# Designing a minibinder against a Rubrobacter anti-sigma factor antagonist

The binder covers a mostly helical surface on the anti-sigma factor antagonist of Rubrobacter xylanophilus, where hydrophobic side chains and small residues lie among arginines. None of these binders has been made or assayed, so all structures and effects on binding are predictions.

Target sequence: MGILKVREEPGEVVVVGCEPGTALDAANSGELRERAGELLGRSSNLVFDMGGVTFLDSSAIGALVGLMRAARESGGDVRLARVGRDVRTIFELTRLDSVFGIYPSVAEAVRSFTESPGR

Starting binder, 89 residues: MIKKIIEEVKEFLEEAPDKNYSDIYEFILDAKEELISVDSDDDQFYTLAAFFIDFLIELAYFKSNGVSSSDFSKLLRKKKNQVESMLSQ

The binder's third helix lies across target residues Ser58 to Arg69 and reaches Ile90, Leu93 and Thr94. Its second helix and the following loop meet the target around Arg95 and Arg69. Each design makes replacements in the working design, the best so far, and is compared with it.

## Glu26→Tyr/Phe45→Gln

What happens when one position gains a ring and another loses one? Binding is predicted to weaken sharply, and no reliable pose emerges. Binder Glu26 forms a salt bridge with target Arg95, while binder Phe45 rests on target Val65, Gly66 and Arg69. Losing the charge or the nonpolar ring could each be costly.

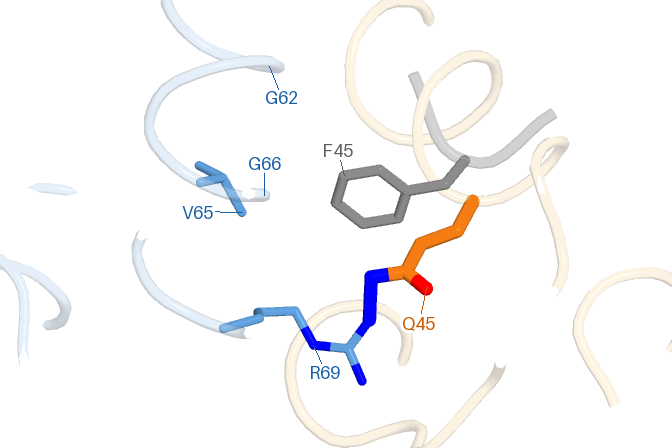
Phe45→Gln beside target Val65, Gly66 and Arg69, with the old side chain gray, the new one orange and target residues blue. Only one of the repeated predictions is pictured each time, with dashes for its possible hydrogen bonds; the text counts only contacts that most of the models share.

## Glu26→Ser/Ser40→Leu

How does the binder fare with a shorter side chain at 26 and a larger one at 40? The pair is predicted to weaken binding. Binder Ser26 has no lasting contact in place of the salt bridge to target Arg95. Binder Leu40 leans on target Arg69, replacing a backbone hydrogen bond. Packing may be poor compensation for these polar links.

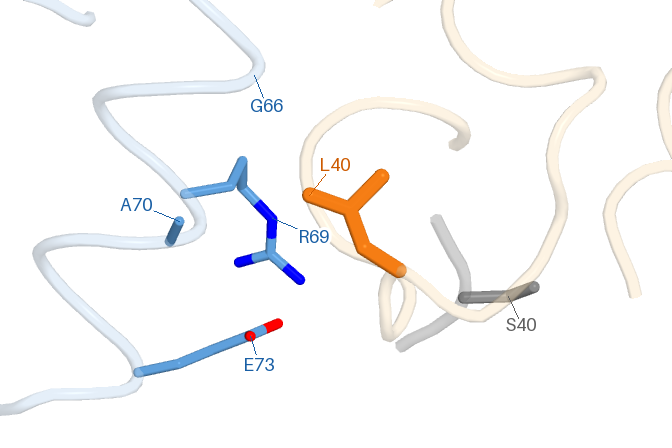
Ser40→Leu near target Gly66, Arg69 and Glu73.

## Leu29→Ala/Ile53→Leu

Can two nonpolar side chains change shape? Predicted binding is far weaker, with no dependable placement. Binder Leu29 ordinarily lies against target Arg95, and binder Ile53 against target Ser58 and Ile61. Alanine has less reach and leucine branches differently, so either might spoil the fit.

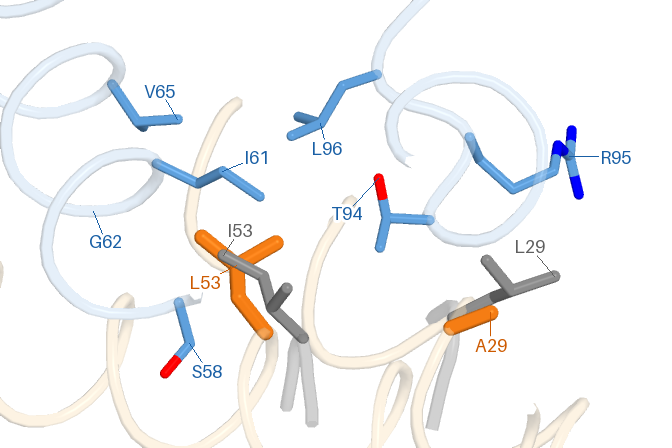
Ile53→Leu/Leu29→Ala with target Ser58, Ile61 and Arg95.

## Leu35→Phe/Ala50→Met

What does extra bulk do here? It is predicted to weaken binding greatly. Binder residue 35 goes from grazing target Arg69 to a backbone hydrogen bond with it, and Met50 adds target Ser59 to alanine's contact with Ser58. However, binder Ile36 loses target Val65, and binder Ser40 loses its bond to Arg69. The larger side chains may displace existing contacts.

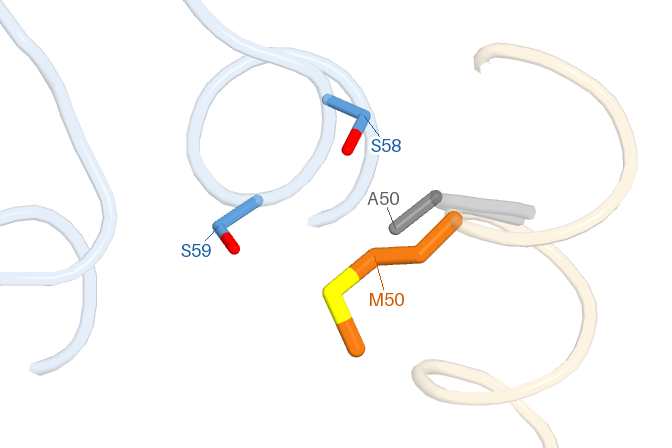
Ala50→Met beside target Ser58 and Ser59.

## Glu33→Arg/Ala50→Leu

How does a charge reversal combine with leucine at 50? Modelled binding falls steeply, and the pose is uncertain. Binder Glu33 only brushes target Val99, whereas binder Ala50 sits against target Ser58. Two poor designs with larger residues at 50 suggest limited room, though neither isolates that position.

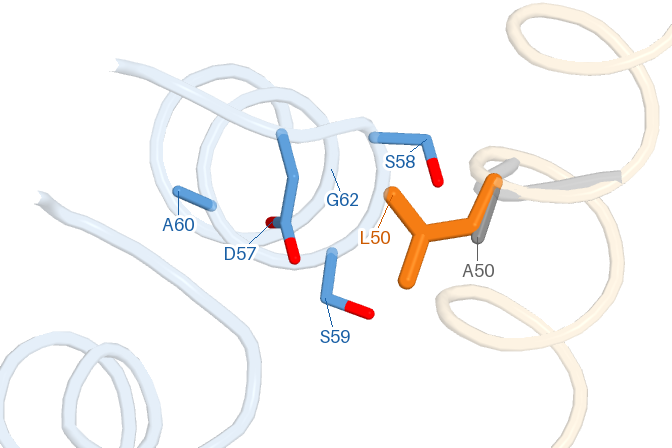
Ala50→Leu, laid onto the earlier design's pose, near target Ser58, Ser59 and Gly62.

## Phe45→Trp/Ile57→Leu

What follows from a broader ring and a differently branched chain? These replacements are predicted to strengthen binding, and this becomes the working design. Binder Trp45 keeps phenylalanine's contacts with target Val65, Gly66 and Arg69. Binder Leu57 reaches target Leu93 and Thr94 as well as isoleucine's partner, Ile90, and binder Ile36 now packs against target Arg69. Fuller nonpolar coverage is a plausible reason, but the credit belongs to the pair.

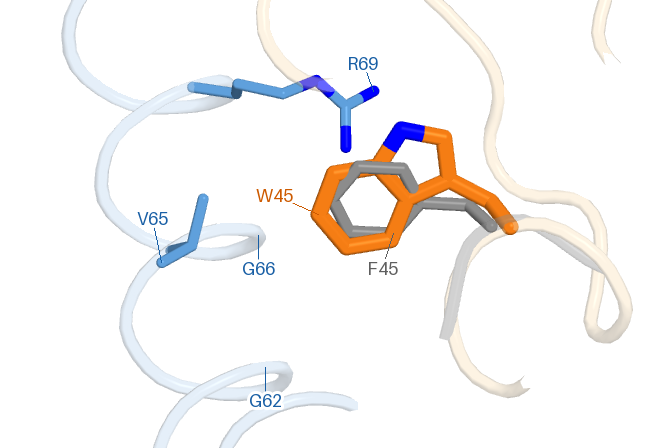
Phe45→Trp with target Val65, Gly66 and Arg69.

## Leu56→Gln/Ala60→Asp

Can polar residues serve at these positions? A large loss of binding is predicted. Binder residue 56 still touches target Thr94, and residue 60 still touches target Leu93. The contacts alone do not explain the loss, but shielding an amide and a carboxylate from water is probably costly.

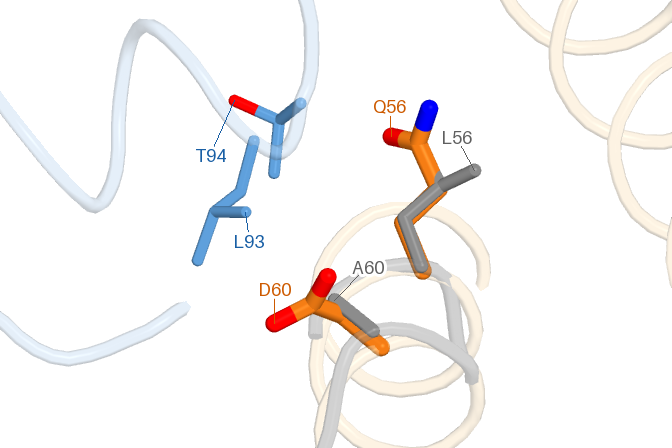
Leu56→Gln/Ala60→Asp beside target Leu93 and Thr94.

## Leu56→Glu/Leu57→Lys

What if neighboring leucines become opposite charges? This is predicted to weaken binding severely, leaving no trustworthy pose. Between them, the binder's leucines cover target Ile90, Leu93 and Thr94, a patch that offers neither charge a counterpart.

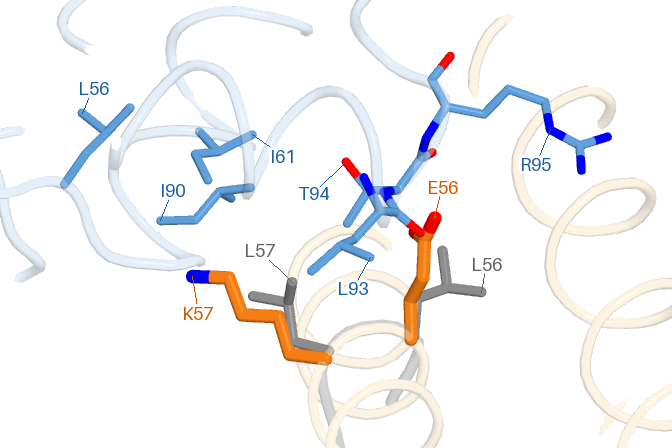
Leu56→Glu/Leu57→Lys, laid onto the earlier design's pose, near target Ile90, Leu93 and Thr94.

## Asp54→Leu/Leu57→Arg

What happens when a charge leaves 54 and another appears at 57? Binding is expected to be much weaker, and the binder sits differently. Binder Leu54 meets target Phe55 and Asp57 in place of aspartate's hydrogen bond to target Ser58. Binder Arg57 only skims target Ile90, giving up leucine's broader packing. Both changes may loosen the original placement.

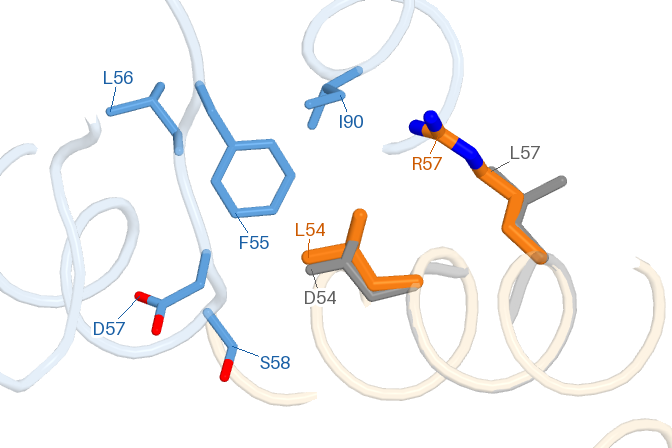
Asp54→Leu/Leu57→Arg with target Phe55, Ser58 and Ile90, the old binder laid onto the new pose.

## Leu29→Ile/Leu57→Val

Can beta-branched residues stand in for these leucines? Predicted binding is about the same, so the working design stays. Binder Ile29 adds target Thr94 to its Arg95 contact, while binder Val57 retreats to light contact with target Ile90 and Thr94. Binder Asp39 gains a salt bridge to target Arg69. Gains and losses may cancel.

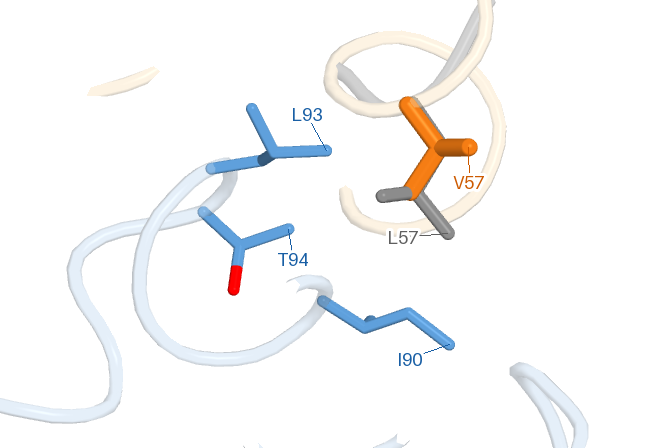
Leu57→Val near target Ile90, Leu93 and Thr94.

## Ser40→Ala/Asp43→Asn

What comes of removing a hydroxyl and a charge? Little change in binding is predicted, and neither replacement is kept. Binder residue 40 shifts its faint contact from target Arg69 to Gly66. Binder Asn43 hydrogen-bonds to target Arg33 where aspartate forms a salt bridge, so a neutral partner may suffice. Binder Asp39 also pairs with target Arg69, while binder Ile36 stops packing against it.

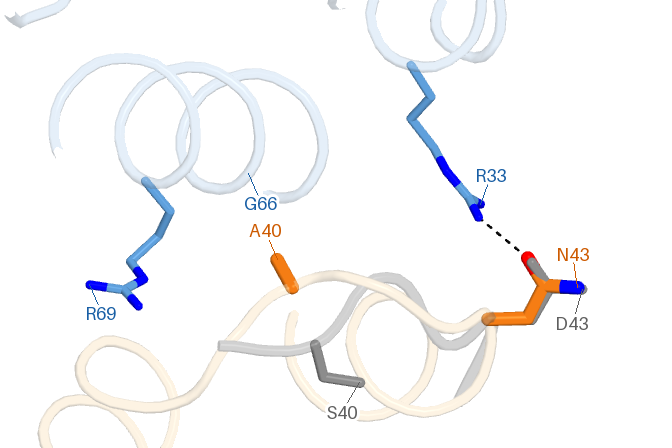
Ser40→Ala/Asp43→Asn with target Arg33, Gly66 and Arg69.

## Ile36→Leu/Asp54→Tyr

How does an isomer swap combine with a new aromatic ring? The design is predicted to bind far more weakly and has no convincing pose. In the working design, binder Ile36 fits against target Val65 and Arg69, and binder Asp54 bonds to target Ser58. Both designs that replace Asp54 fare badly, hinting that its small polar side chain matters.

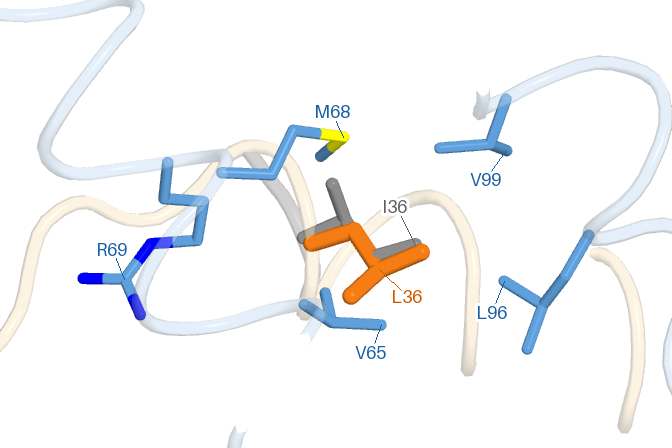
Ile36→Leu, laid onto the earlier design's pose, near target Val65, Met68 and Arg69.

## Trp45→Ser/Ile53→Arg

Can serine and arginine take over these sites? Computed binding drops heavily, and the binder cannot be placed reliably. Serine is too small to span target Val65, Gly66 and Arg69 as binder Trp45 does. Arginine brings a charge to where binder Ile53 meets target Ser58, Ile61 and Leu96. Either could undermine the nonpolar interface.

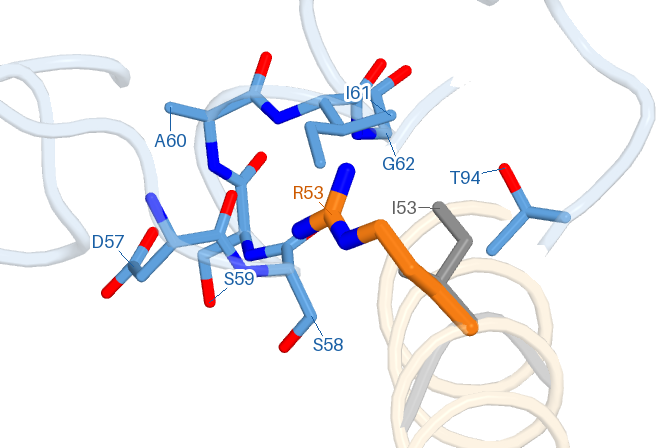
Ile53→Arg, laid onto the earlier design's pose, near target Ser58, Ile61 and Gly62.

## Lys32→Leu/Val38→Ser

What does a nonpolar residue at 32 do alongside a polar one at 38? The combination is predicted to strengthen binding and becomes the working design. Binder Leu32 only grazes target Thr94, giving up lysine's hydrogen bond to its backbone, but binder Leu29 now packs there. Binder Ser38 preserves valine's backbone bond to target Arg69, and binder Asp39 no longer sits close to target Glu73. Added packing and reduced repulsion may both contribute.

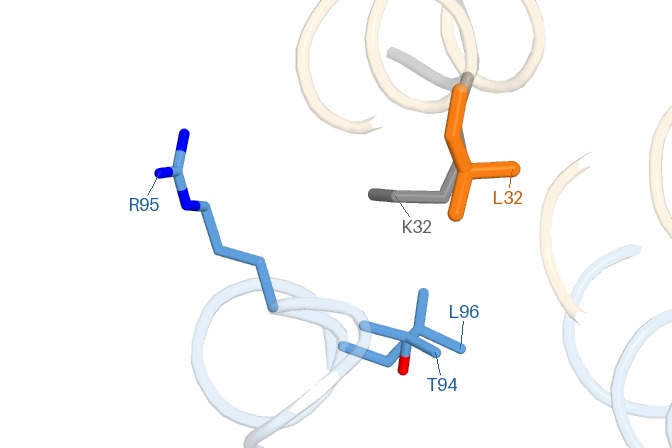
Lys32→Leu beside target Thr94, Arg95 and Leu96.

## Phe12→Tyr/Lys19→Glu

Do replacements in the first helix and its loop matter? They leave predicted binding essentially unchanged and are not carried forward. Neither binder position holds a steady target contact before or after. A salt bridge appears between binder Glu33 and target Arg95, without evident benefit.

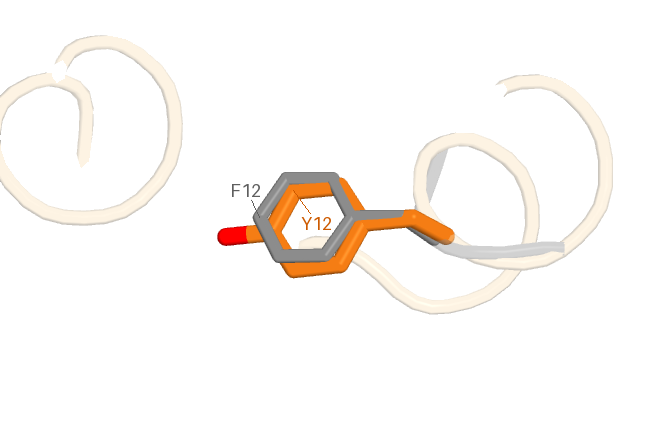
Phe12→Tyr, with no target residue close enough to be drawn.

## Trp45→His/Leu57→Ile

What happens with a smaller ring and a return to isoleucine? The pair is predicted to weaken binding substantially. Binder His45 packs against and hydrogen-bonds to target Arg69 but loses Val65 and Gly66, while binder Ile57 retains only target Ile90. Binder Tyr46 loses target Gly62, and binder Asp41 nears the like-charged target Glu73. New packing of binder Ile36 on target Val99 and binder Ile53 on target Thr94 apparently cannot compensate.

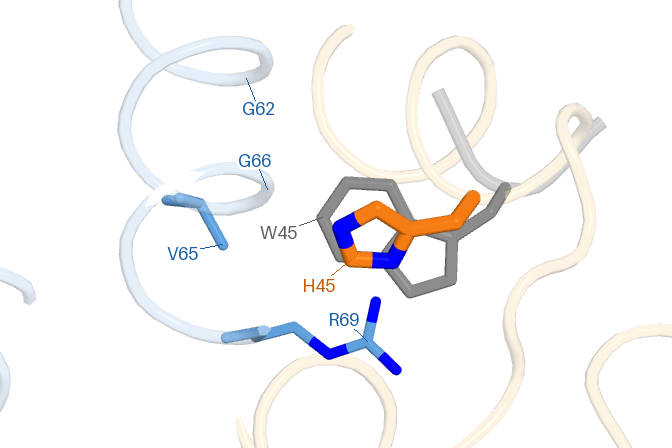
Trp45→His with target Val65, Gly66 and Arg69.

## Tyr46→Lys/Ala49→Lys

How do two lysines fare in the third helix? Much weaker binding is predicted, with no settled pose. Binder Tyr46 normally covers target Arg33, Gly62, Ala63 and Gly66, and binder Ala49 just reaches Gly62. Lysines probably fit this close-lying surface poorly and may be repelled by Arg33.

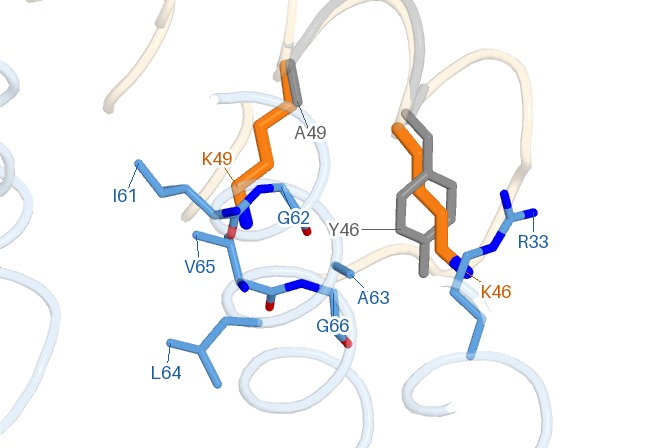
Tyr46→Lys/Ala49→Lys, laid onto the earlier design's pose, near target Arg33, Gly62 and Ala63.

## The final design

The best design carries Lys32→Leu/Val38→Ser/Phe45→Trp/Ile57→Leu. It is predicted to bind much more strongly than the starting binder, and its interface is modelled with confidence.

Final sequence: MIKKIIEEVKEFLEEAPDKNYSDIYEFILDALEELISSDSDDDQWYTLAAFFIDFLLELAYFKSNGVSSSDFSKLLRKKKNQVESMLSQ

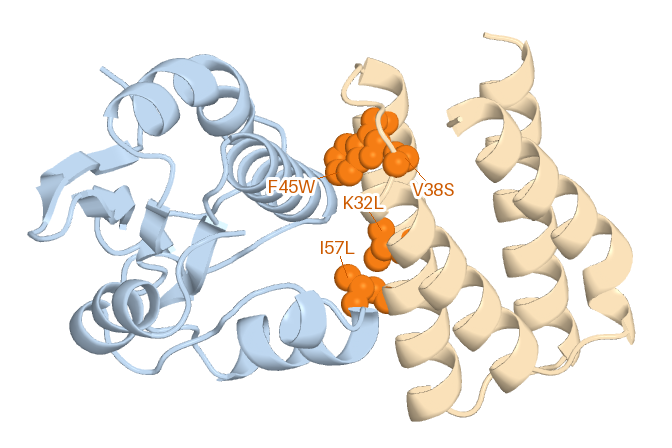
The final complex, with the target pale blue, the binder pale orange and side chains that differ from the start as orange spheres.

## What this target wants

The predictions favor broad aromatic side chains at binder positions 45 and 46, over the stretch from target Gly62 to Arg69, where glycines let rings lie close. They also favor nonpolar coverage: binder Ile36 on target Val65, Ile53 on target Ile61, and Leu29, Leu56, Leu57 and Ala60 across target Ile90, Leu93, Thr94 and Arg95. Shape seems to matter, since designs with leucine at 36 or 53 fare poorly, although the one with Ile29 and Val57 holds level.

The favored polar links join binder Glu26 to target Arg95, Asp54 to target Ser58, and Asp43 (or perhaps asparagine) to target Arg33. Backbone hydrogen bonds tie binder residues 36, 38 and 40 to target Arg69, and binder Tyr25 bonds to the backbone of target Leu93.

The predictions disfavor bulk at binder position 50, smaller polar residues at 45, and charges at 46, 49, 53, 56, 57 or 60. Because every design changes a pair of positions, these preferences remain inferences about the individual residues.